A phenylalanine on a helix, with leucines nearby and polar residues at the rim, marks the site on our target, the phage gp6-like head-tail connector protein from Vibrio. Our binder is a nanobody, numbered sequentially along its chain. Every structure and every change in binding here is a computer's prediction, not an observation.

The target reads: MLDLVKVKNQCSIDDDITEHDQQLTLYLSAAKRAVENYLNRPVYWTQEEVPQDPELVPENAFVAREDTELAVLLLIGHWFAHREAVTENSVKTLPLGVSFLLDFDRDINL

The starting nanobody reads: QVQLQESGGGLVQAGGSLRLSCAASGSIANYMYVGWYRQAPGKQREFVAISTQHGTHYAGSVKGRFTISRDNAKNTVYLQMNSLEPEDTAVYYCNVADDYEPYWGQGTQVTVSA

Modelled complex:
Amino acid sequence: MLDLVKVKNQCSIDDDITEHDQQLTLYLSAAKRAVENYLNRPVYWTQEEVPQDPELVPENAFVAREDTELAVLLLIGHWFAHREAVTENSVKTLPLGVSFLLDFDRDINL
Amino acid sequence: QVQLQESGGGLVQAGGSLRLSCAASGSIANYMYVGWYRQAPGKQREFVAISTQHGTHYAGSVKGRFTISRDNAKNTVYLQMNSLEPEDTAVYYCNVADDYEPYWGQGTQVTVSA
């Protein structure tokens, strides 16, 4: 499960240091959006988020796995190391090592 | 340009163990991640195990049975596979990735008989 503890570990920040919490929370939200856009399918980040009524679940829905979560963490670490402002262009242009983790689960439209 | 060579695959009965090795032609110490994927007949290639400087990550189907490790002095990545099941039958691919490029081996066949 993605949480701020895992994000701080990825960025080499001790859990009790809160100076970057707001920025890391923004990066986590943005990284999730970037992954969702790249996969091109609805994403549930935990099994608990999946609606119990199967009629409410899109046919191409995807439940995040450990490699999906690792892609988010790698992206946040990349942005934090470079102190990059996150924009719509940032979420559309993934580093190739990160995009590779996602390629096999991508819903490719023609 | 790193080259990767897998070895250690073969035929094993269910419940058995295998250790896969992936020898790299250059240093693996500074890659974003090193990992193992697999592809069963008629299926897409899937995630098995990945190691980063911050920890290891396993597919749910192999967690507790498989262990990824590496020896940076030998530039080698390992996958210890215990309690093998017929569903683990696949070609196993090692990979490494930096910020910009993934690199793949050619794969090694693992076959688990009932």

Each round alters the best design so far, the template. Substitutions are always in the binder, and the residues they touch belong to the target.

We begin with His57 to Asn, Tyr58 to Arg, Asp99 to Asn and Tyr100 to Phe. In CDR2, His57 rests on the target's Leu70 and Tyr58 grazes Glu66; the CDR3 pair brush the loop around Leu96. Is this a predicted upgrade or downgrade? A large downgrade. No reliable pose emerges, so we cannot trace the cause.

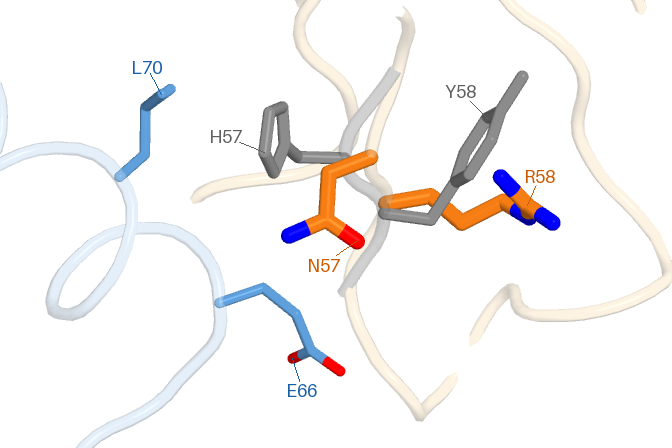
His57 to Asn and Tyr58 to Arg, laid onto the earlier pose by Glu66 and Leu70, with old side chains gray, new ones orange and target residues blue. These views use one predicted model apiece and draw its polar contacts as dashes; some don't hold up in repeat predictions, and the text doesn't count them.

Next come Asn30 to Ser, His54 to Gln, Asn95 to Val and Asp99 to Glu. Asn30 has no steady partner, His54 hydrogen-bonds to the target's backbone at Asn9 and Gln10, Asn95 grazes Phe100, and Asp99 skims the Leu96 loop. Would modelled binding be worse or better? Better, and this becomes the template. Gln54 hydrogen-bonds to Gln10, while Glu99 bonds to His78 and, backbone to backbone, to Leu96. Glutamate's longer reach may help, but the four share the credit.

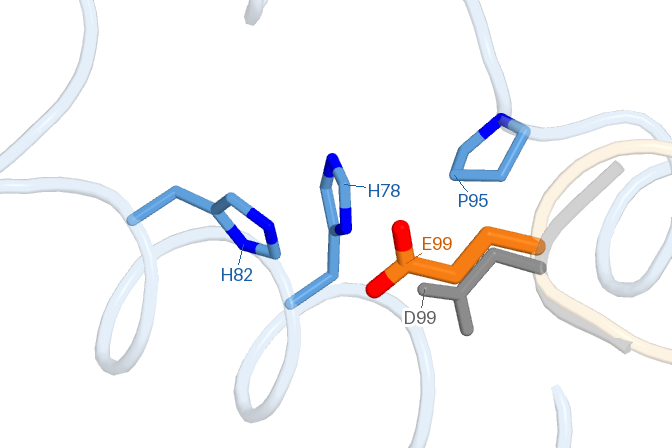
Asp99 to Glu, with the target's His78, His82 and Pro95.

Consider Tyr33 to Phe, Val95 to Tyr, Tyr100 to Thr and Pro102 to Gln. Tyr33, in CDR1, lies against the target's Leu74, Gly97 and Leu101 and hydrogen-bonds to the Gly97 backbone. Val95 grazes the target's Phe100, Pro102 presses on it, and Tyr100 skims the Leu96 loop. Is it true that predicted recognition would suffer? True, and severely, with no trustworthy pose. Losing Tyr33's hydroxyl or crowding the target's Phe100 could each be responsible.

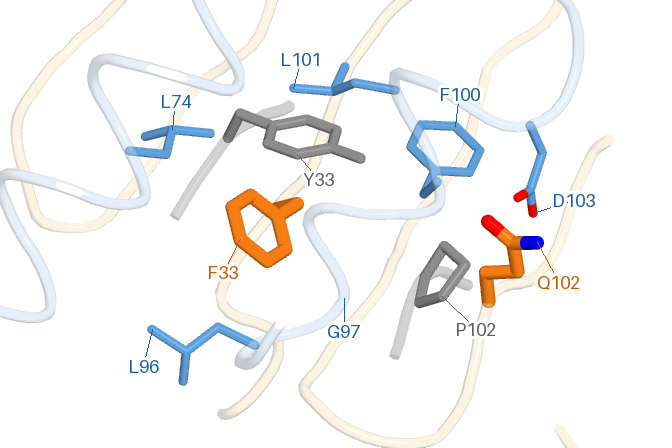
Tyr33 to Phe and Pro102 to Gln, near the target's Leu74, Gly97, Phe100 and Leu101.

Now take Gln54 to Leu, where the glutamine both touches and hydrogen-bonds to the target's Gln10. Upgrade or downgrade for computed binding? A downgrade. Leucine keeps the touch but cannot make the bond, and the binder's Met32 and Thr52 lose hydrophobic contacts. This rim position seems to favor a polar side chain.

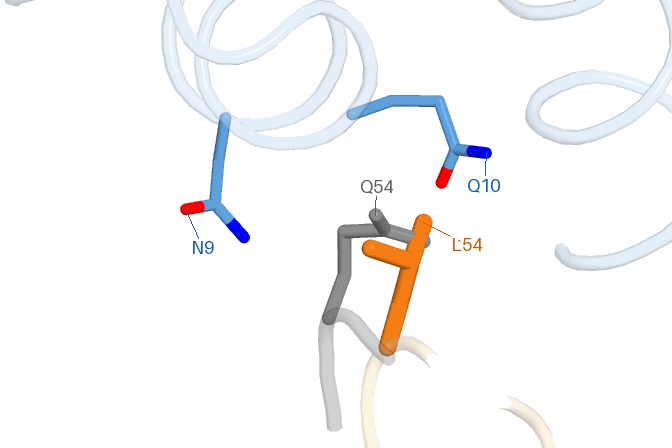
Gln54 to Leu, beside the target's Asn9 and Gln10.

Suppose we change Thr52, which sits against the target's Leu70, to Arg. Should we expect worse binding or better? Worse. Arginine keeps Leu70 and adds a hydrogen bond to Gln10, but the binder's Met32 leaves Val98 and CDR3 rearranges its contacts. A long, charged side chain may fit poorly among leucines.

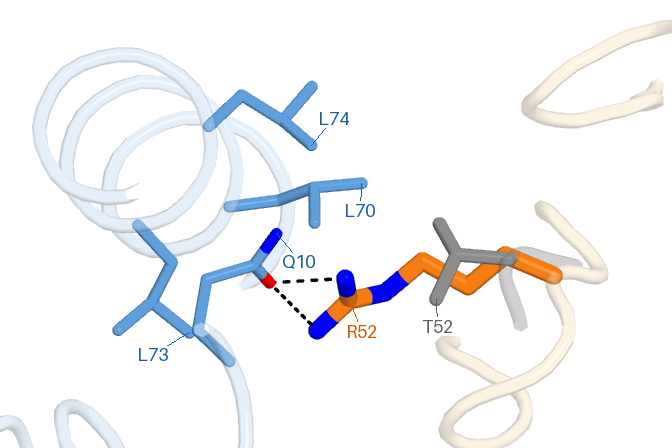
Thr52 to Arg, with the target's Gln10, Leu70, Leu73 and Leu74.

His57 leans on the target's Glu66 and Leu70. Someone claims that His57 to Tyr would impair predicted recognition. True? Not true; it improves, and we carry Tyr57 forward. The ring covers Leu70 and Leu73, and the backbone of neighboring Tyr58 gains a hydrogen bond to Glu66. A larger aromatic face probably suits this greasy stretch of helix.

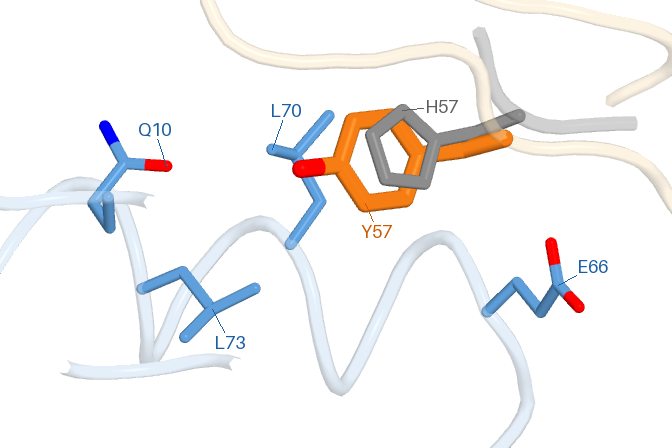
His57 to Tyr, with the target's Gln10, Glu66, Leu70 and Leu73.

What of Asp98 to Ser, at a CDR3 position that only grazes the target's Gly97: a modelled upgrade or downgrade? Neither; it is a sideways move, and the template stands. Serine grazes Gly97 too, so the charge seems to matter little.

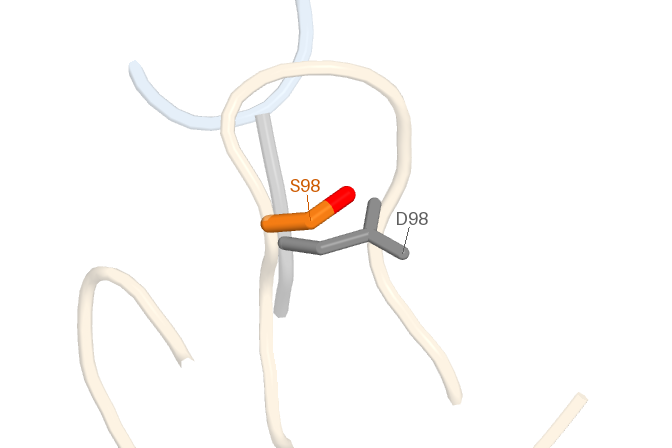
Asp98 to Ser, with no target residue near enough to draw.

Try Tyr58 to Asn, Val95 to Thr and Asp98 to Glu. Tyr58's backbone bonds to the target's Glu66, Val95 now rests on Phe100, and Asp98 brushes Gly97. Would predicted binding get worse or better? Worse. The pose shifts, positions 58 and 98 lose touch, and the binder's Met32 and Tyr33 each give up a leucine contact. Thr95 still meets Phe100, where its hydroxyl may be unwelcome, though this round cannot single it out.

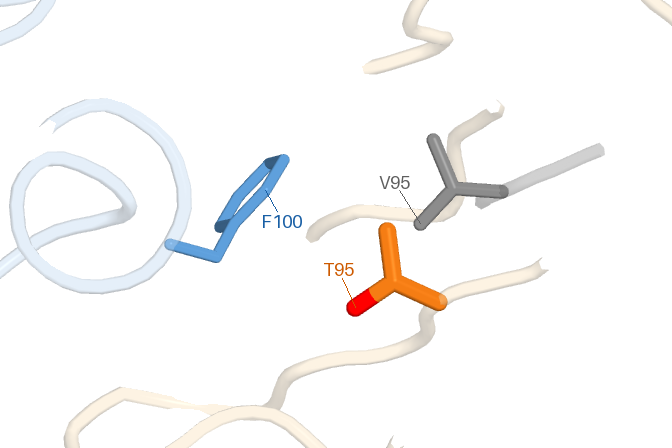
Val95 to Thr, beside the target's Phe100.

Next we combine Ile50 to Gln, Tyr57 to Trp and Asp98 to Gly. Ile50 and Tyr57 both cover the target's Leu70, Tyr57 also reaches Leu73, and Asp98 skims Gly97. Is it fair to say that computed recognition would be impaired? Yes, greatly, and no dependable pose remains. A polar amide against leucine, an oversized ring and a looser CDR3 are all possible causes.

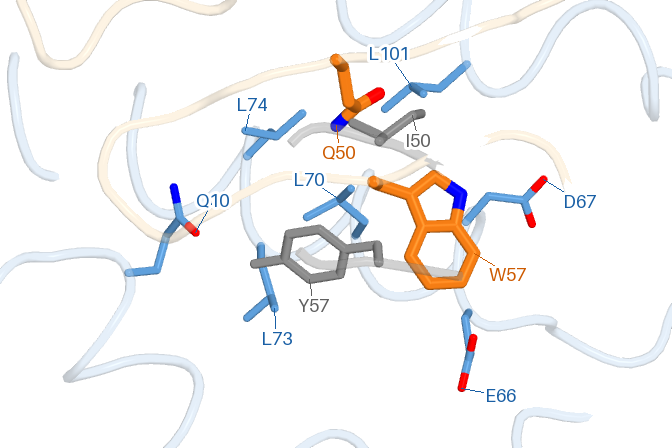
Tyr57 to Trp and Ile50 to Gln, near the target's Leu70, Leu73, Leu74 and Leu101.

Return to Thr52, still against the target's Leu70. Is Thr52 to Ile a predicted upgrade or downgrade? A downgrade. Isoleucine reaches both Leu70 and Leu74, yet the binder's Val95 comes off Phe100. Since arginine also loses here, extra bulk may disturb how the binder sits, whatever its chemistry.

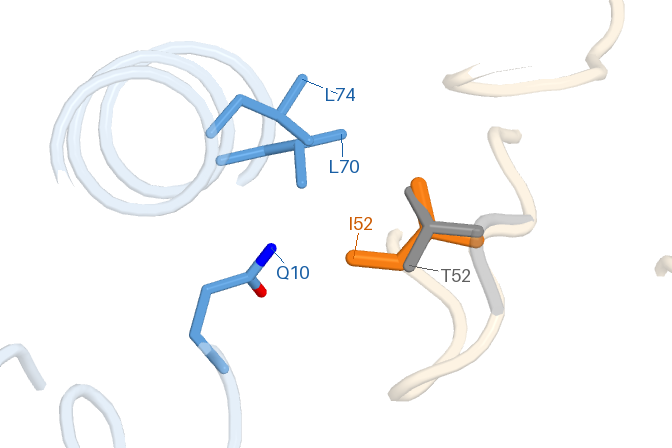
Thr52 to Ile, with the target's Gln10, Leu70 and Leu74.

Pro102, in CDR3, presses on the target's Phe100. Would Pro102 to Ala make modelled binding worse or better? Better, and it joins the template. Alanine keeps Phe100, Asp98 replaces Glu99 in a backbone bond to the target's Gly97, and Glu99 meets Pro95. Though a few contacts go, removing proline's rigid ring may let the loop settle more comfortably.

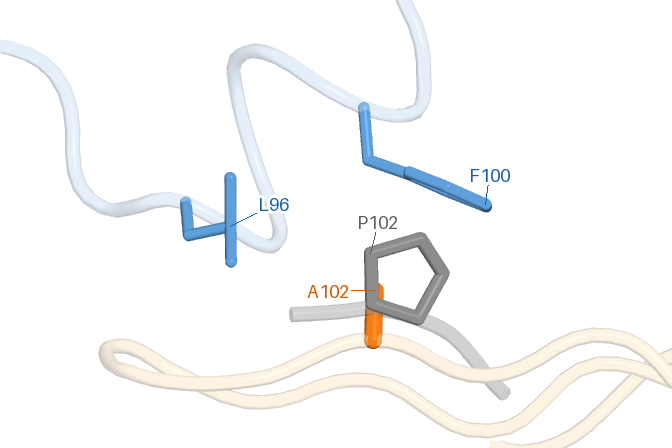
Pro102 to Ala, with the target's Leu96 and Phe100.

Now take Gln54 to His, Tyr57 to His and Ala102 to Pro, restoring three starting residues. Gln54 bonds to the target's Asn9 and Gln10, Tyr57 covers Leu70, and Ala102 meets Phe100. True or false: predicted recognition would decline? True, and steeply. All three positions still touch their partners, but Val95 leaves the target's Phe100 and Asp98 loses its backbone bond. This fits the earlier gains at 57 and 102, without isolating position 54.

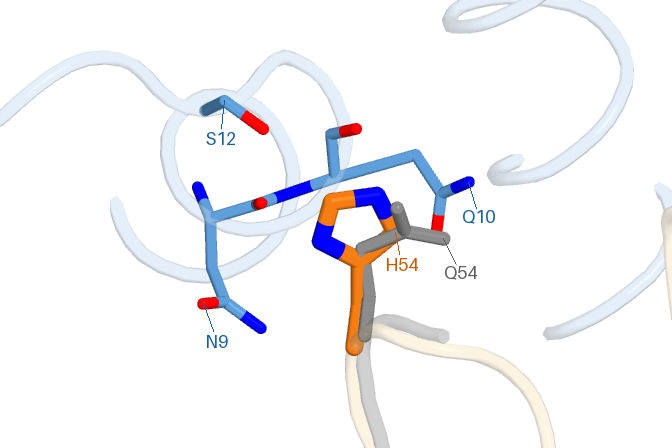
Gln54 to His, with the target's Asn9, Gln10 and Ser12.

Val34, in CDR1, has no steady contact with the target. Is Val34 to Met a computed upgrade or downgrade? A downgrade. Methionine finds no partner either, and despite new packing around Phe100, neighboring Tyr33 loses Gly97, hydrogen bond included, and Leu101. The larger side chain probably displaces that tyrosine indirectly.

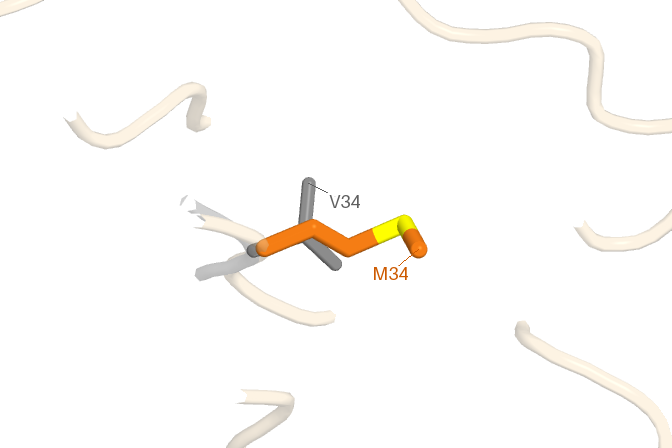
Val34 to Met, with no target residue within drawing range.

The binder's Tyr100 only brushes the target's Leu96. Would Tyr100 to Asp be predicted to bind worse or better? Neither, so the template is unchanged. Aspartate brushes Leu96 as well, and Ala102 picks up a contact there. The ring apparently contributes little.

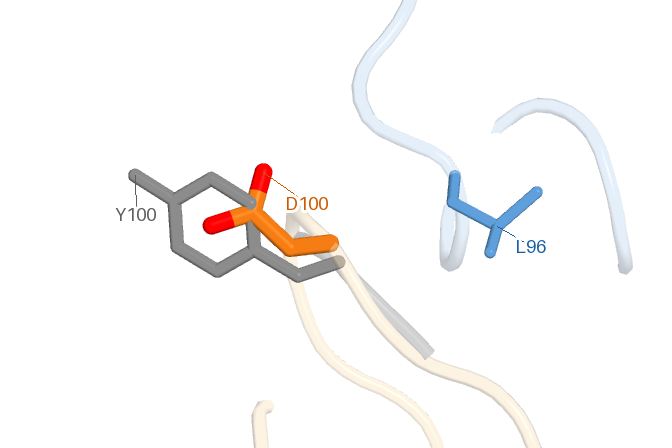
Tyr100 to Asp, near the target's Leu96.

Put Tyr100 to Asp together with Tyr31 to Phe and Gln53 to Glu, two positions without steady target contacts. Would you agree that modelled recognition suffers? It does not; it improves, giving a new template. None of the three holds a steady contact, but the pose shifts. The binder's Met32 and Tyr33 move onto Leu96, and Tyr33 transfers its hydrogen bond from the Gly97 backbone to that of Leu96. Asp100 alone is neutral, so the other substitutions or the combination probably matter, though the contacts do not show how.

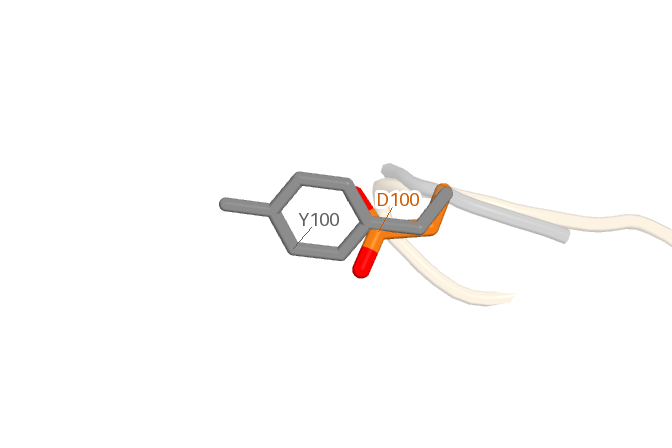
Tyr100 to Asp, with the old binder laid onto the new pose and no target residue close enough to draw.

Consider Ile50 to His, Ala59 to Gly and Glu99 to Leu. Ile50 now nestles against the target's Leu70, Phe100 and Leu101, Ala59 grazes Glu66, and Glu99 rests on Leu96. Predicted upgrade or downgrade? A large downgrade. His50 loses Phe100, Gly59 loses touch, and Leu99 meets Pro95 and bonds to Leu96 through its backbone. The pose shifts, taking Met32 and Tyr33 off Leu96. A polar ring in a hydrophobic cluster is a plausible culprit, but it is not tested alone.

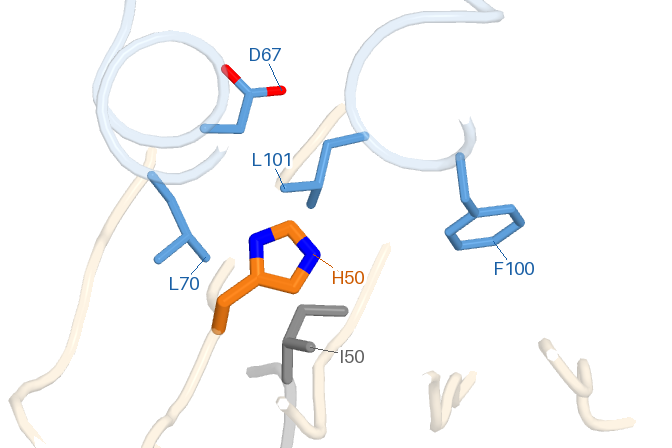
Ile50 to His, with the target's Asp67, Leu70, Phe100 and Leu101.

The best design is therefore the template made by Tyr31 to Phe, Gln53 to Glu and Tyr100 to Asp, which also carries Ser30, Gln54, Tyr57, Val95, Glu99 and Ala102. It is predicted to bind far better than the start, with a confidently modelled interface.

Its sequence reads: QVQLQESGGGLVQAGGSLRLSCAASGSIASFMYVGWYRQAPGKQREFVAISTEQGTYYAGSVKGRFTISRDNAKNTVYLQMNSLEPEDTAVYYCVVADEDEAYWGQGTQVTVSA

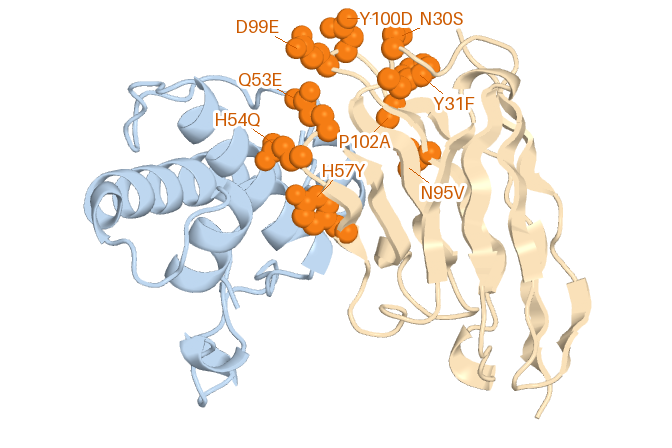
The final complex, with the target pale blue, the binder pale orange and side chains that differ from the start as orange spheres.

So what does this target want? The predictions favor compact nonpolar side chains around its Phe100, supplied by the binder's Ile50, Val95, Ala97 and Ala102. Its Leu70 and Leu74 suit an aromatic Tyr57 beside a small Thr52, and its Gln10 suits a hydrogen-bonding Gln54. Its Leu96 loop takes packing from Met32 and Glu99, and a hydrogen bond to its backbone from Tyr33. The binder's framework completes the interface, with Tyr37 bonding to Asp67, Phe47 on Leu70, and Arg45 and Trp104 on Phe104.

Binder positions 98 and 100 tolerate the single substitutions tried. The predictions disfavor extra bulk at 34 or 52, leucine at 54, proline at 102 and, less certainly, polar residues at 50. A substitution that adds a contact of its own can still lower predicted binding, so always check what its neighbors give up.